The starting design is a nanobody of 121 residues, modelled against a putative Se/S carrier protein-like domain-containing protein from Halanaerobiales. Every structure and outcome here is computed, with no laboratory measurement behind it.

Target sequence: MEEKQKYNLIIFNSTHQALAAEDLLLAANCKFNLVPILPEISADCGLAIRFQIEQTEILNLLKQAKIEMAGYYKVVKSGINKNITQLEI

Starting nanobody: QVQLQESGGGLVQAGGSLRLSCAASGTFLIIGSFGWYRQAPGKEREFVAAITRGGYTGYADSVKGRFTISRDNAKNTVYLQMNSLKPEDTAVYYCAVNVVDPGGGRRKQYWGQGTQVTVSS

Here is the predicted structure of the unmutated complex.
Amino acid sequence: MEEKQKYNLIIFNSTHQALAAEDLLLAANCKFNLVPILPEISADCGLAIRFQIEQTEILNLLKQAKIEMAGYYKVVKSGINKNITQLEI
Amino acid sequence: QVQLQESGGGLVQAGGSLRLSCAASGTFLIIGSFGWYRQAPGKEREFVAAITRGGYTGYADSVKGRFTISRDNAKNTVYLQMNSLKPEDTAVYYCAVNVVDPGGGRRKQYWGQGTQVTVSS
């Protein structure tokens, strides 16, 4: 039986900004992972913040810190199918 | 290996201000970020504010607009300016520091012993 996975991704304009986001979120004890950007979103190599849908404070912290974000996505994975929806920041 | 010393707590009336300081000392290669947390009696410790090495800041919704975090990298010290204090801000305030290992792979967090802030009505 396939299990459904839901998570958010935030991508950044630069590695510097991704690492600044990681540093802030660690200092705030948020639950997240630093992961490569999905190829479906961008062919370029880069870093993203992956977090559970329930971690709503993450977006708010990055916004108030004025860390530039290049995109915000919801990913729903069910077996081999992956649905990626771009969300408004 | 890293020691944190908080200061600046005390008793203040509602509407008043306090400035907390936390100095980090010890043998370490790279100090990354600082955070402030608080714990009121009978409650879980909660996040208050954080500041990165590069100066990015974040705040809990309950203190945004009233509290300001800052740091002095030359002194390895973080500050929390607390304005417009309310009785619900009463808590023990802890600072924490995140230190990056030389290899860049692991981070370690160190905590201070805390300083009491009491806001009377």
């Amino acid at each position: 039986m396939e299990e459904k996975q839901k998570y958010n991704l935030i991508i950044f304009n630069s590695t510097h900004q991704a690492l600044a986001a990681e540093d802030l979120l660690l200092a705030a004890n948020c639950k997240f992972n630093l992961v490569p950007i999905l190829p479906e979103i961008s062919a370029d190599c880069g870093l993203a913040i992956r977090f559970q849908i329930e971690q709503t404070e993450i977006l708010n912290l990055l916004k108030q810190a004025k860390i530039e974000m290049a995109g915000y996505y919801k990913v729903v994975k069910s077996g081999i199918n992956k649905n990626i929806t771009q969300l408004e920041i | 290996q890293v020691q944190l010393q908080e200061s600046g707590g005390g008793l203040v009336q509602a509407g008043g201000s306090l400035r907390l300081s936390c100095a980090a000392s010890g043998t370490f290669l790279i100090i990354g970020s600082f955070g402030w947390y608080r714990q009121a009696p009978g409650k879980e410790r909660e996040f208050v504010a954080a500041i990165t090495r590069g100066g990015y800041t974040g705040y809990a919704d309950s203190v945004k607009g009233r509290f300001t975090i800052s740091r002095d990298n030359a002194k390895n010290t973080v500050y929390l300016q607390m304005n417009s204090l309310k009785p619900e801000d009463t808590a023990v305030y802890y600072c924490a520091v995140n230190v990056v290992d030389p290899g860049g792979g692991r981070r370690k967090q160190y905590w201070g012993q805390g300083t009491q802030v009491t806001v009377s009505s």

Residues are numbered sequentially along each chain, without an antibody numbering scheme. The nanobody sits against a mostly helical surface. Its CDR2 lays Ala50 on target Ala27, Thr52 on target Asp23 and Leu24, and Tyr56 on target Ala20, Ala65 and Ile67. The backbones of binder Arg53 and Tyr59 hydrogen-bond to target Asp23 and Gln64, respectively.

In the framework, Tyr37 hydrogen-bonds to the backbone of target Ala27 and rests on Asn29, while Phe47 covers target Ala28 and Leu61. Ser33 of CDR1 hydrogen-bonds to target Asp23, and Arg107 of CDR3 forms a salt bridge with target Glu22 and leans on Leu26. Each mutant is made from the running best, initially this design, and compared with it.

## Mutant 1: Gly32Lys

True or false: Gly32Lys would boost the binder's predicted affinity for the target.

True, predicted affinity goes up. Gly32 in CDR1 only grazes target Asp23, whereas lysine lies against it and forms a salt bridge. A long, positive side chain suits this acidic spot, which probably explains the gain. The edit is carried forward.

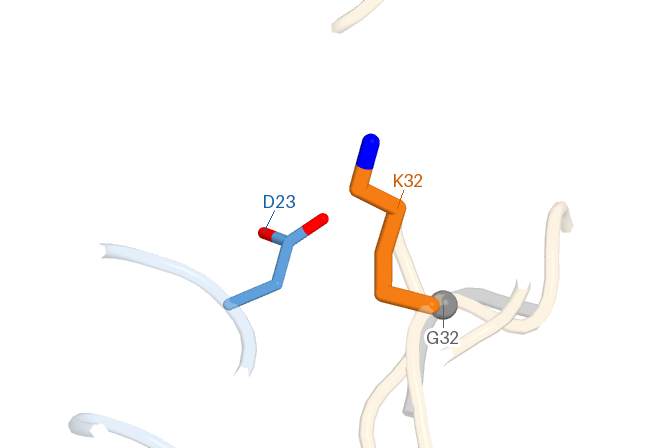
Gly32Lys beside target Asp23, with the old side chain in gray, the new one in orange and target residues in blue. Throughout, dashed lines are the polar contacts of just the one model drawn; the discussion ignores those that don't recur across predictions.

## Mutant 2: Gly58Asp

Is Gly58Asp likely to strengthen binding in the model?

No, it is predicted to weaken it greatly. Gly58 in CDR2 lightly touches target Leu24, Leu61 and Gln64. With aspartate, the model finds no reliable placement for the binder, so new contacts cannot be read. Plausibly, a charged side chain is being forced into a tight, largely nonpolar space. The edit is dropped.

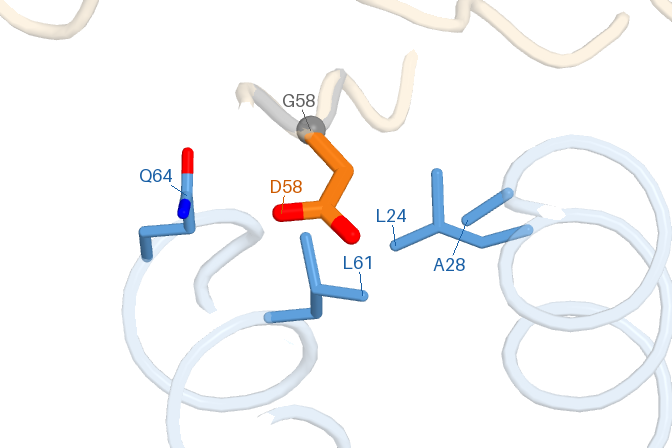
Gly58Asp laid onto the earlier design's pose, with target Leu24, Ala28, Leu61 and Gln64.

## Mutant 3: Thr52Ile

How does Thr52Ile stack up against the running best on predicted binding?

Roughly level. Isoleucine keeps this CDR2 position's contacts with target Asp23 and Leu24 and adds Ala20. Binder Tyr56 shifts from target Ala65 to Lys66, and binder Lys64 meets target Gln64. Threonine's hydroxyl appears dispensable when a similarly branched side chain takes over, but the extra contacts bring no net gain. Thr52 stays.

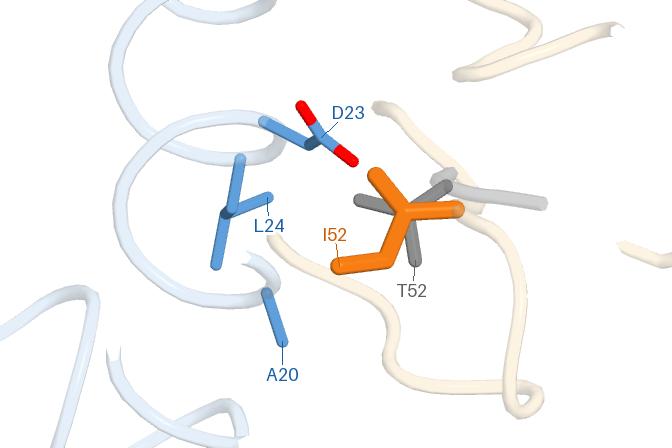
Thr52Ile with target Ala20, Asp23 and Leu24.

## Mutant 4: Ser33Leu

Does Ser33Leu leave the binder's predicted affinity intact?

Yes, it is essentially intact. In the running best, Ser33 of CDR1 only brushes target Asp23 and Ala27. Leucine presses against both and against Leu24, but binder Thr52 loses Asp23. Binder Tyr56 again trades target Ala65 for Lys66, and binder Lys64 touches target Gln64. The added bulk seems mainly to redistribute the packing, and the edit is not kept.

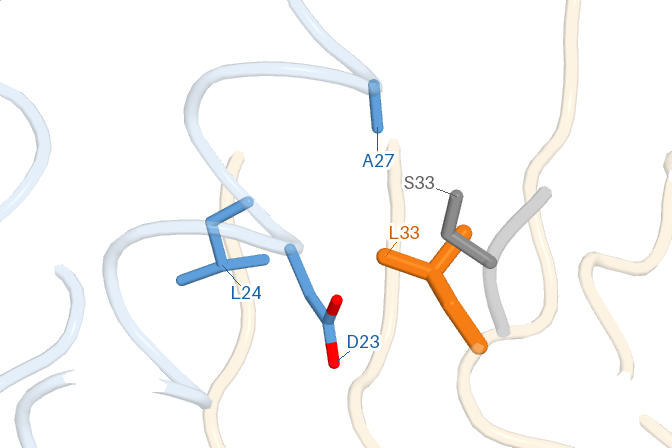
Ser33Leu with target Asp23, Leu24 and Ala27.

## Mutant 5: Thr57Asp

True or false: Thr57Asp would raise the binder's computed affinity.

False; computed affinity stays level. At this CDR2 position, threonine and aspartate both skim target Leu24, Gln64 and Ala65. Binder Tyr37, Phe47 and Lys64 gain contact with target Asn29, Leu61 and Gln64, respectively, without net benefit. The side chain at 57 probably contributes little directly, so a charge is tolerated. The running best is unchanged.

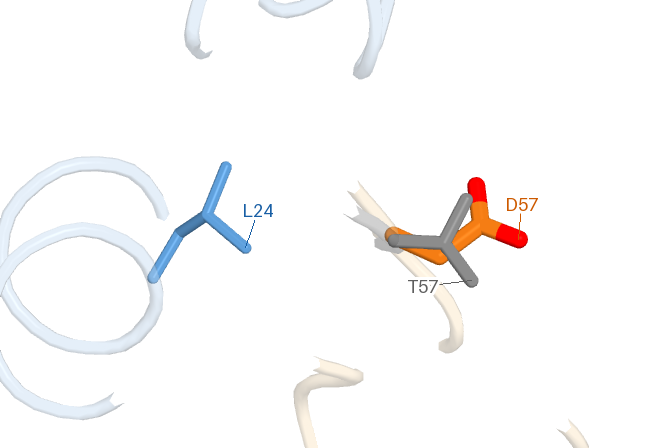
Thr57Asp near target Leu24.

## Mutant 6: Thr52Ser

Is Thr52Ser expected to strengthen binding?

No, it is expected to weaken it. Serine still touches target Asp23 and Leu24, but the surroundings rearrange. Binder Lys32 gains a salt bridge to target Glu22 and binder Ser33 engages target Asp23, including a hydrogen bond to its backbone, while binder Arg107 loses a salt bridge to Asp23. Removing threonine's methyl group may loosen the fit more than the new polar contacts can repay. Thr52 is retained.

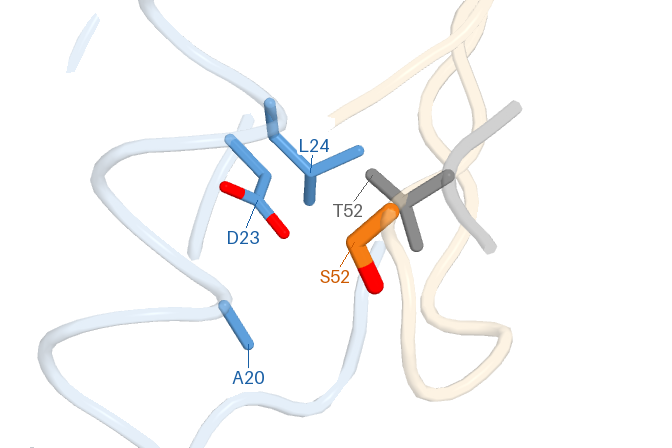
Thr52Ser with target Ala20, Asp23 and Leu24.

## Mutant 7: Tyr59Glu

Where does Tyr59Glu stand against the running best on modelled binding?

About even. This CDR2 residue hydrogen-bonds to target Gln64 through its backbone, and glutamate does so just as tyrosine does. That likely explains why exchanging an aromatic ring for an acid matters so little. The edit is not adopted.

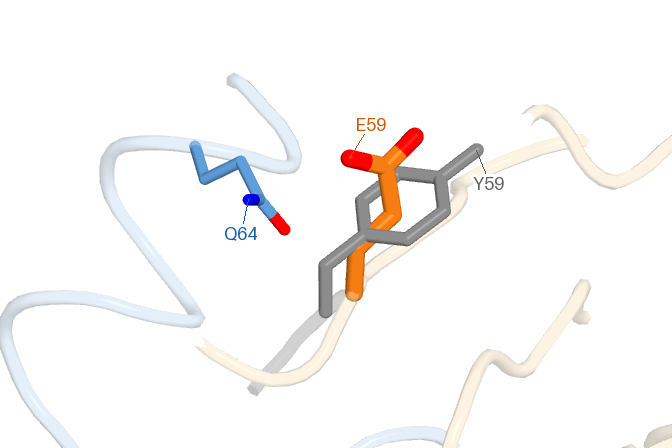
Tyr59Glu with target Gln64.

## Mutant 8: Ser33Gly

Does Ser33Gly leave predicted affinity where it is?

No, predicted affinity actually increases. Serine's faint contacts with target Asp23 and Ala27 disappear, and glycine makes no lasting ones. Elsewhere, binder Tyr37 settles on target Asn29, Phe47 on target Leu61 and Ala50 on target Ala28. Removing the side chain may let the binder seat better, whereas leucine's own contacts may have offset the cost of its bulk. The edit joins Gly32Lys in the running best.

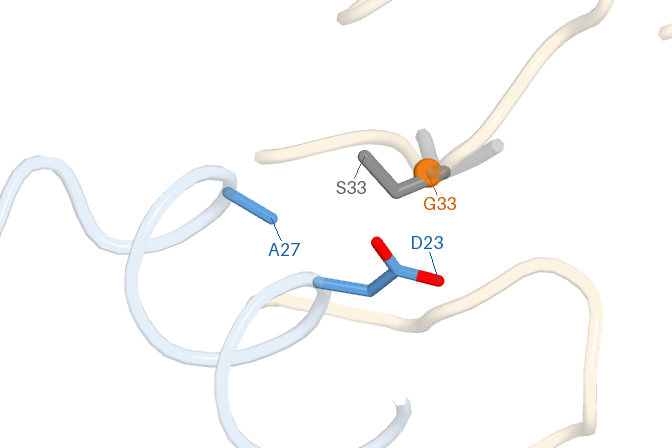
Ser33Gly with target Asp23 and Ala27.

## Mutant 9: Gly58Arg

True or false: Gly58Arg would improve the binder's predicted affinity.

False; predicted affinity falls steeply. Glycine sits close to target Leu24, Leu61 and Gln64, and with arginine in its place the model cannot settle on a trustworthy complex. Since both charges fare badly here, lack of room is a likelier cause than the sign of the charge. Gly58 stays.

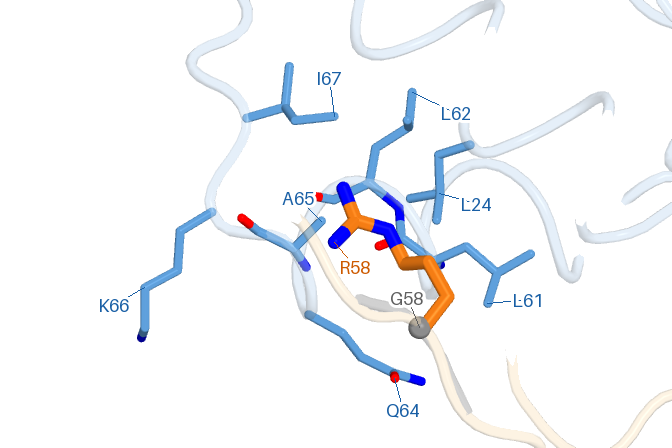
Gly58Arg laid onto the earlier design's pose, with target Leu24, Leu61, Leu62, Gln64, Ala65, Lys66 and Ile67.

## Mutant 10: Thr57Ala

Is Thr57Ala likely to tighten modelled binding?

Yes, the model favors it. Threonine makes only glancing contact with target Leu24, Leu61, Gln64 and Ala65. Alanine forms a backbone-to-backbone hydrogen bond with target Ala65, and binder Asn98 gains a hydrogen bond to the backbone of target Leu26. A smaller side chain may let the main chains approach, which the threonine-sized aspartate would not. The edit is carried forward.

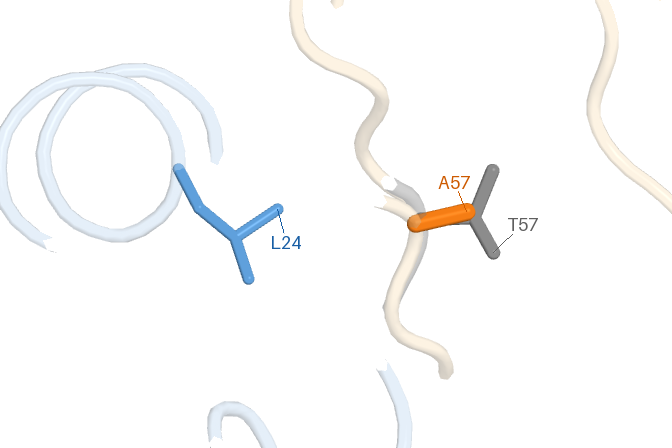
Thr57Ala near target Leu24.

## Mutant 11: Gly58Val

How does Gly58Val compare with the running best on predicted binding?

It falls behind. Valine turns glycine's light touches into real packing on target Leu24, Leu61 and Gln64, and adds Ala65. However, binder Phe47 loses target Leu61, and binder Tyr37 loses its contact with target Ala28 and a hydrogen bond to Asn29. Even a nonpolar side chain seems to act as a wedge, lifting the framework away. The edit is discarded.

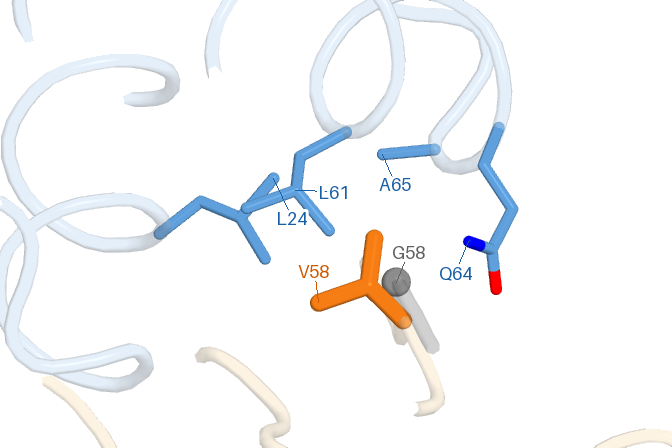
Gly58Val with target Leu24, Leu61, Gln64 and Ala65.

## Mutant 12: Gly54Asp

Does Gly54Asp preserve the binder's computed affinity?

Yes, computed affinity holds. Gly54 in CDR2 has no consistent contact with the target, and aspartate only just reaches target His16. The position appears to lie at the rim, where a side chain has room but little to grip. The running best stands.

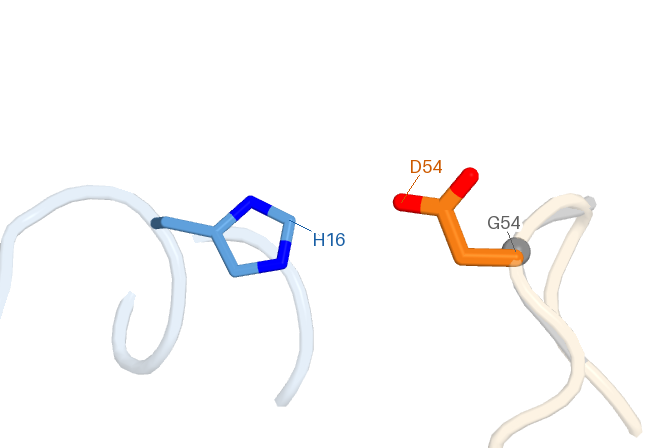
Gly54Asp with target His16.

## Mutant 13: Thr52Ala

True or false: Thr52Ala would boost the binder's expected affinity.

False; expected affinity goes down. Alanine touches target Asp23 and Leu24 just as threonine does, so the contacts alone do not explain the loss. Taken with serine and isoleucine, it suggests that a small side chain underfills the site. The edit is not kept.

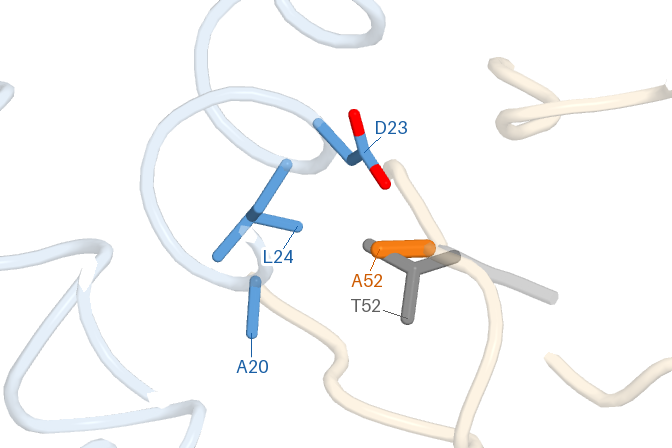
Thr52Ala with target Ala20, Asp23 and Leu24.

## Mutant 14: Asn98Arg

Is Asn98Arg predicted to strengthen binding?

No, it is predicted to weaken it severely. Asn98 in CDR3 hydrogen-bonds to the backbone of target Leu26. Arginine instead forms a salt bridge with target Asp23 and lies on Ala27. Binder Phe47, Thr52 and Tyr56 pick up target Ala27, Ala20 and Lys66, respectively, but binder Tyr37 loses target Ala28 and its hydrogen bonds to the backbone and side chain of Asn29. The long side chain probably shifts the binder off this anchor, at a cost the salt bridge cannot cover. Asn98 stays.

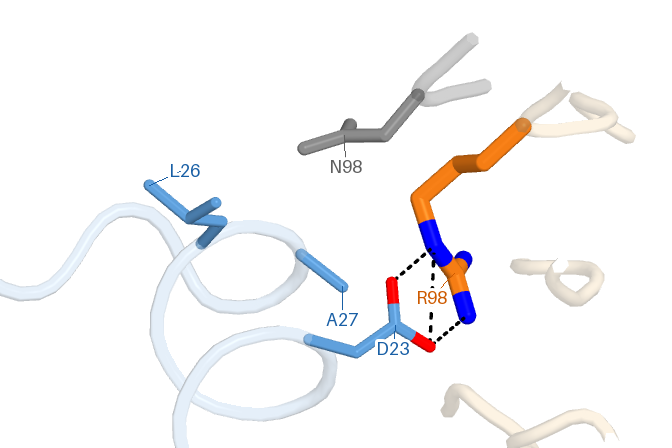
Asn98Arg with target Asp23, Leu26 and Ala27.

## Mutant 15: Thr52Asn

How does Thr52Asn stack up against the running best on computed binding?

Behind it. Asparagine keeps the contacts with target Asp23 and Leu24 and adds a hydrogen bond to the backbone of Ala20, while binder Tyr56 loses one to target His16. Of the residues tried at 52, only isoleucine matches threonine. Both branch at the beta carbon, so that shape may matter more than hydrogen bonding. The edit is dropped.

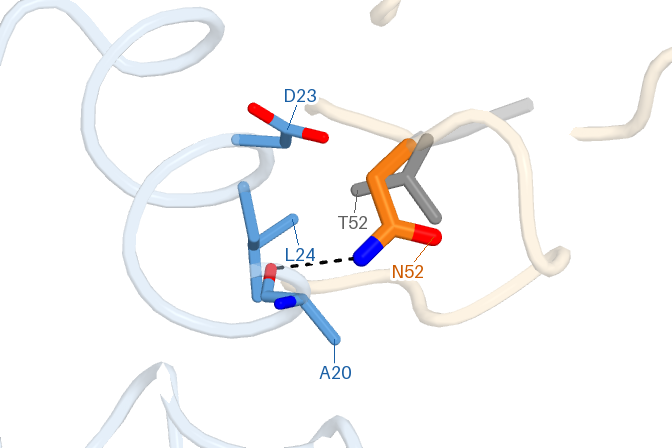
Thr52Asn with target Ala20, Asp23 and Leu24.

## Mutant 16: Ala50Ser

Does Ala50Ser leave the binder's modelled affinity intact?

No, modelled affinity drops sharply. Serine at this CDR2 position rests on target Ala27 and Ala28, as alanine does. Yet binder Tyr37 loses target Ala28 and its hydrogen bond to the backbone of Asn29, and binder Asn98 loses its bond to the backbone of target Leu26. A hydroxyl is probably unwelcome against these methyl groups and unsettles the nearby bonds. Ala50 is retained.

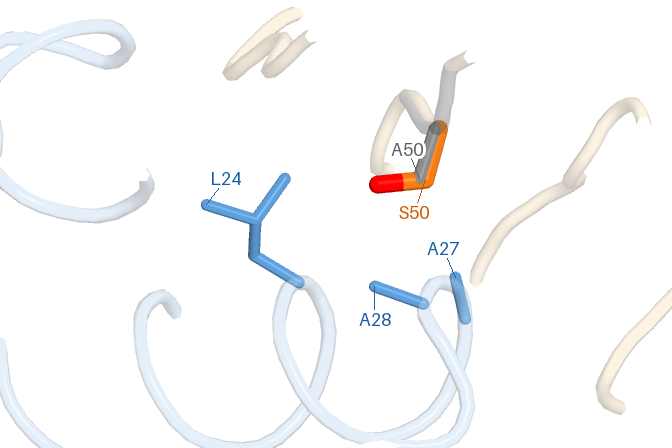
Ala50Ser with target Leu24, Ala27 and Ala28.

## The final design

The overall best is Gly32Lys/Ser33Gly/Thr57Ala. It is predicted to bind far better than the starting design, and its interface is modelled with confidence.

Final nanobody: QVQLQESGGGLVQAGGSLRLSCAASGTFLIIKGFGWYRQAPGKEREFVAAITRGGYAGYADSVKGRFTISRDNAKNTVYLQMNSLKPEDTAVYYCAVNVVDPGGGRRKQYWGQGTQVTVSS

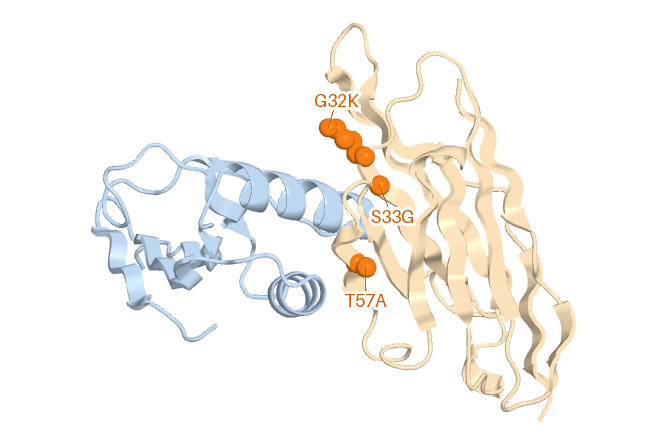
The whole final complex, with the target in pale blue, the binder in pale orange and the side chains that differ from the start as orange spheres.

## What this target wants

The predictions favor a close fit against the target's helices. Binder Phe47, Ala50, Thr52 and Tyr56 cover a largely nonpolar patch of target Ala20, Leu24, Ala27, Ala28, Leu61, Ala65 and Ile67. Position 50 does better with alanine than serine, and 52 prefers beta-branched threonine or isoleucine. Glycine at 33 and 58 and alanine at 57 appear to let the surfaces meet.

Hydrogen bonds secure that fit: binder Tyr37 to target Ala27 and Asn29, Asn98 to the backbone of target Leu26, Gln109 to target Asn29, and Tyr56 to target His16. The backbones of binder residues 57 and 59 bond to target Ala65 and Gln64. Positive side chains suit the acidic edge, where binder Lys32 rests on target Asp23 and binder Arg107 forms salt bridges with target Glu22 and Asp23.

Binder positions 54, 57 and 59 tolerate an acid but gain nothing from it. The predictions argue against a side chain at 58, a hydroxyl at 50, arginine at 98, and small or unbranched residues at 52. Above all, they disfavor new contacts that come at the expense of binder Tyr37's hold on target Ala28 and Asn29.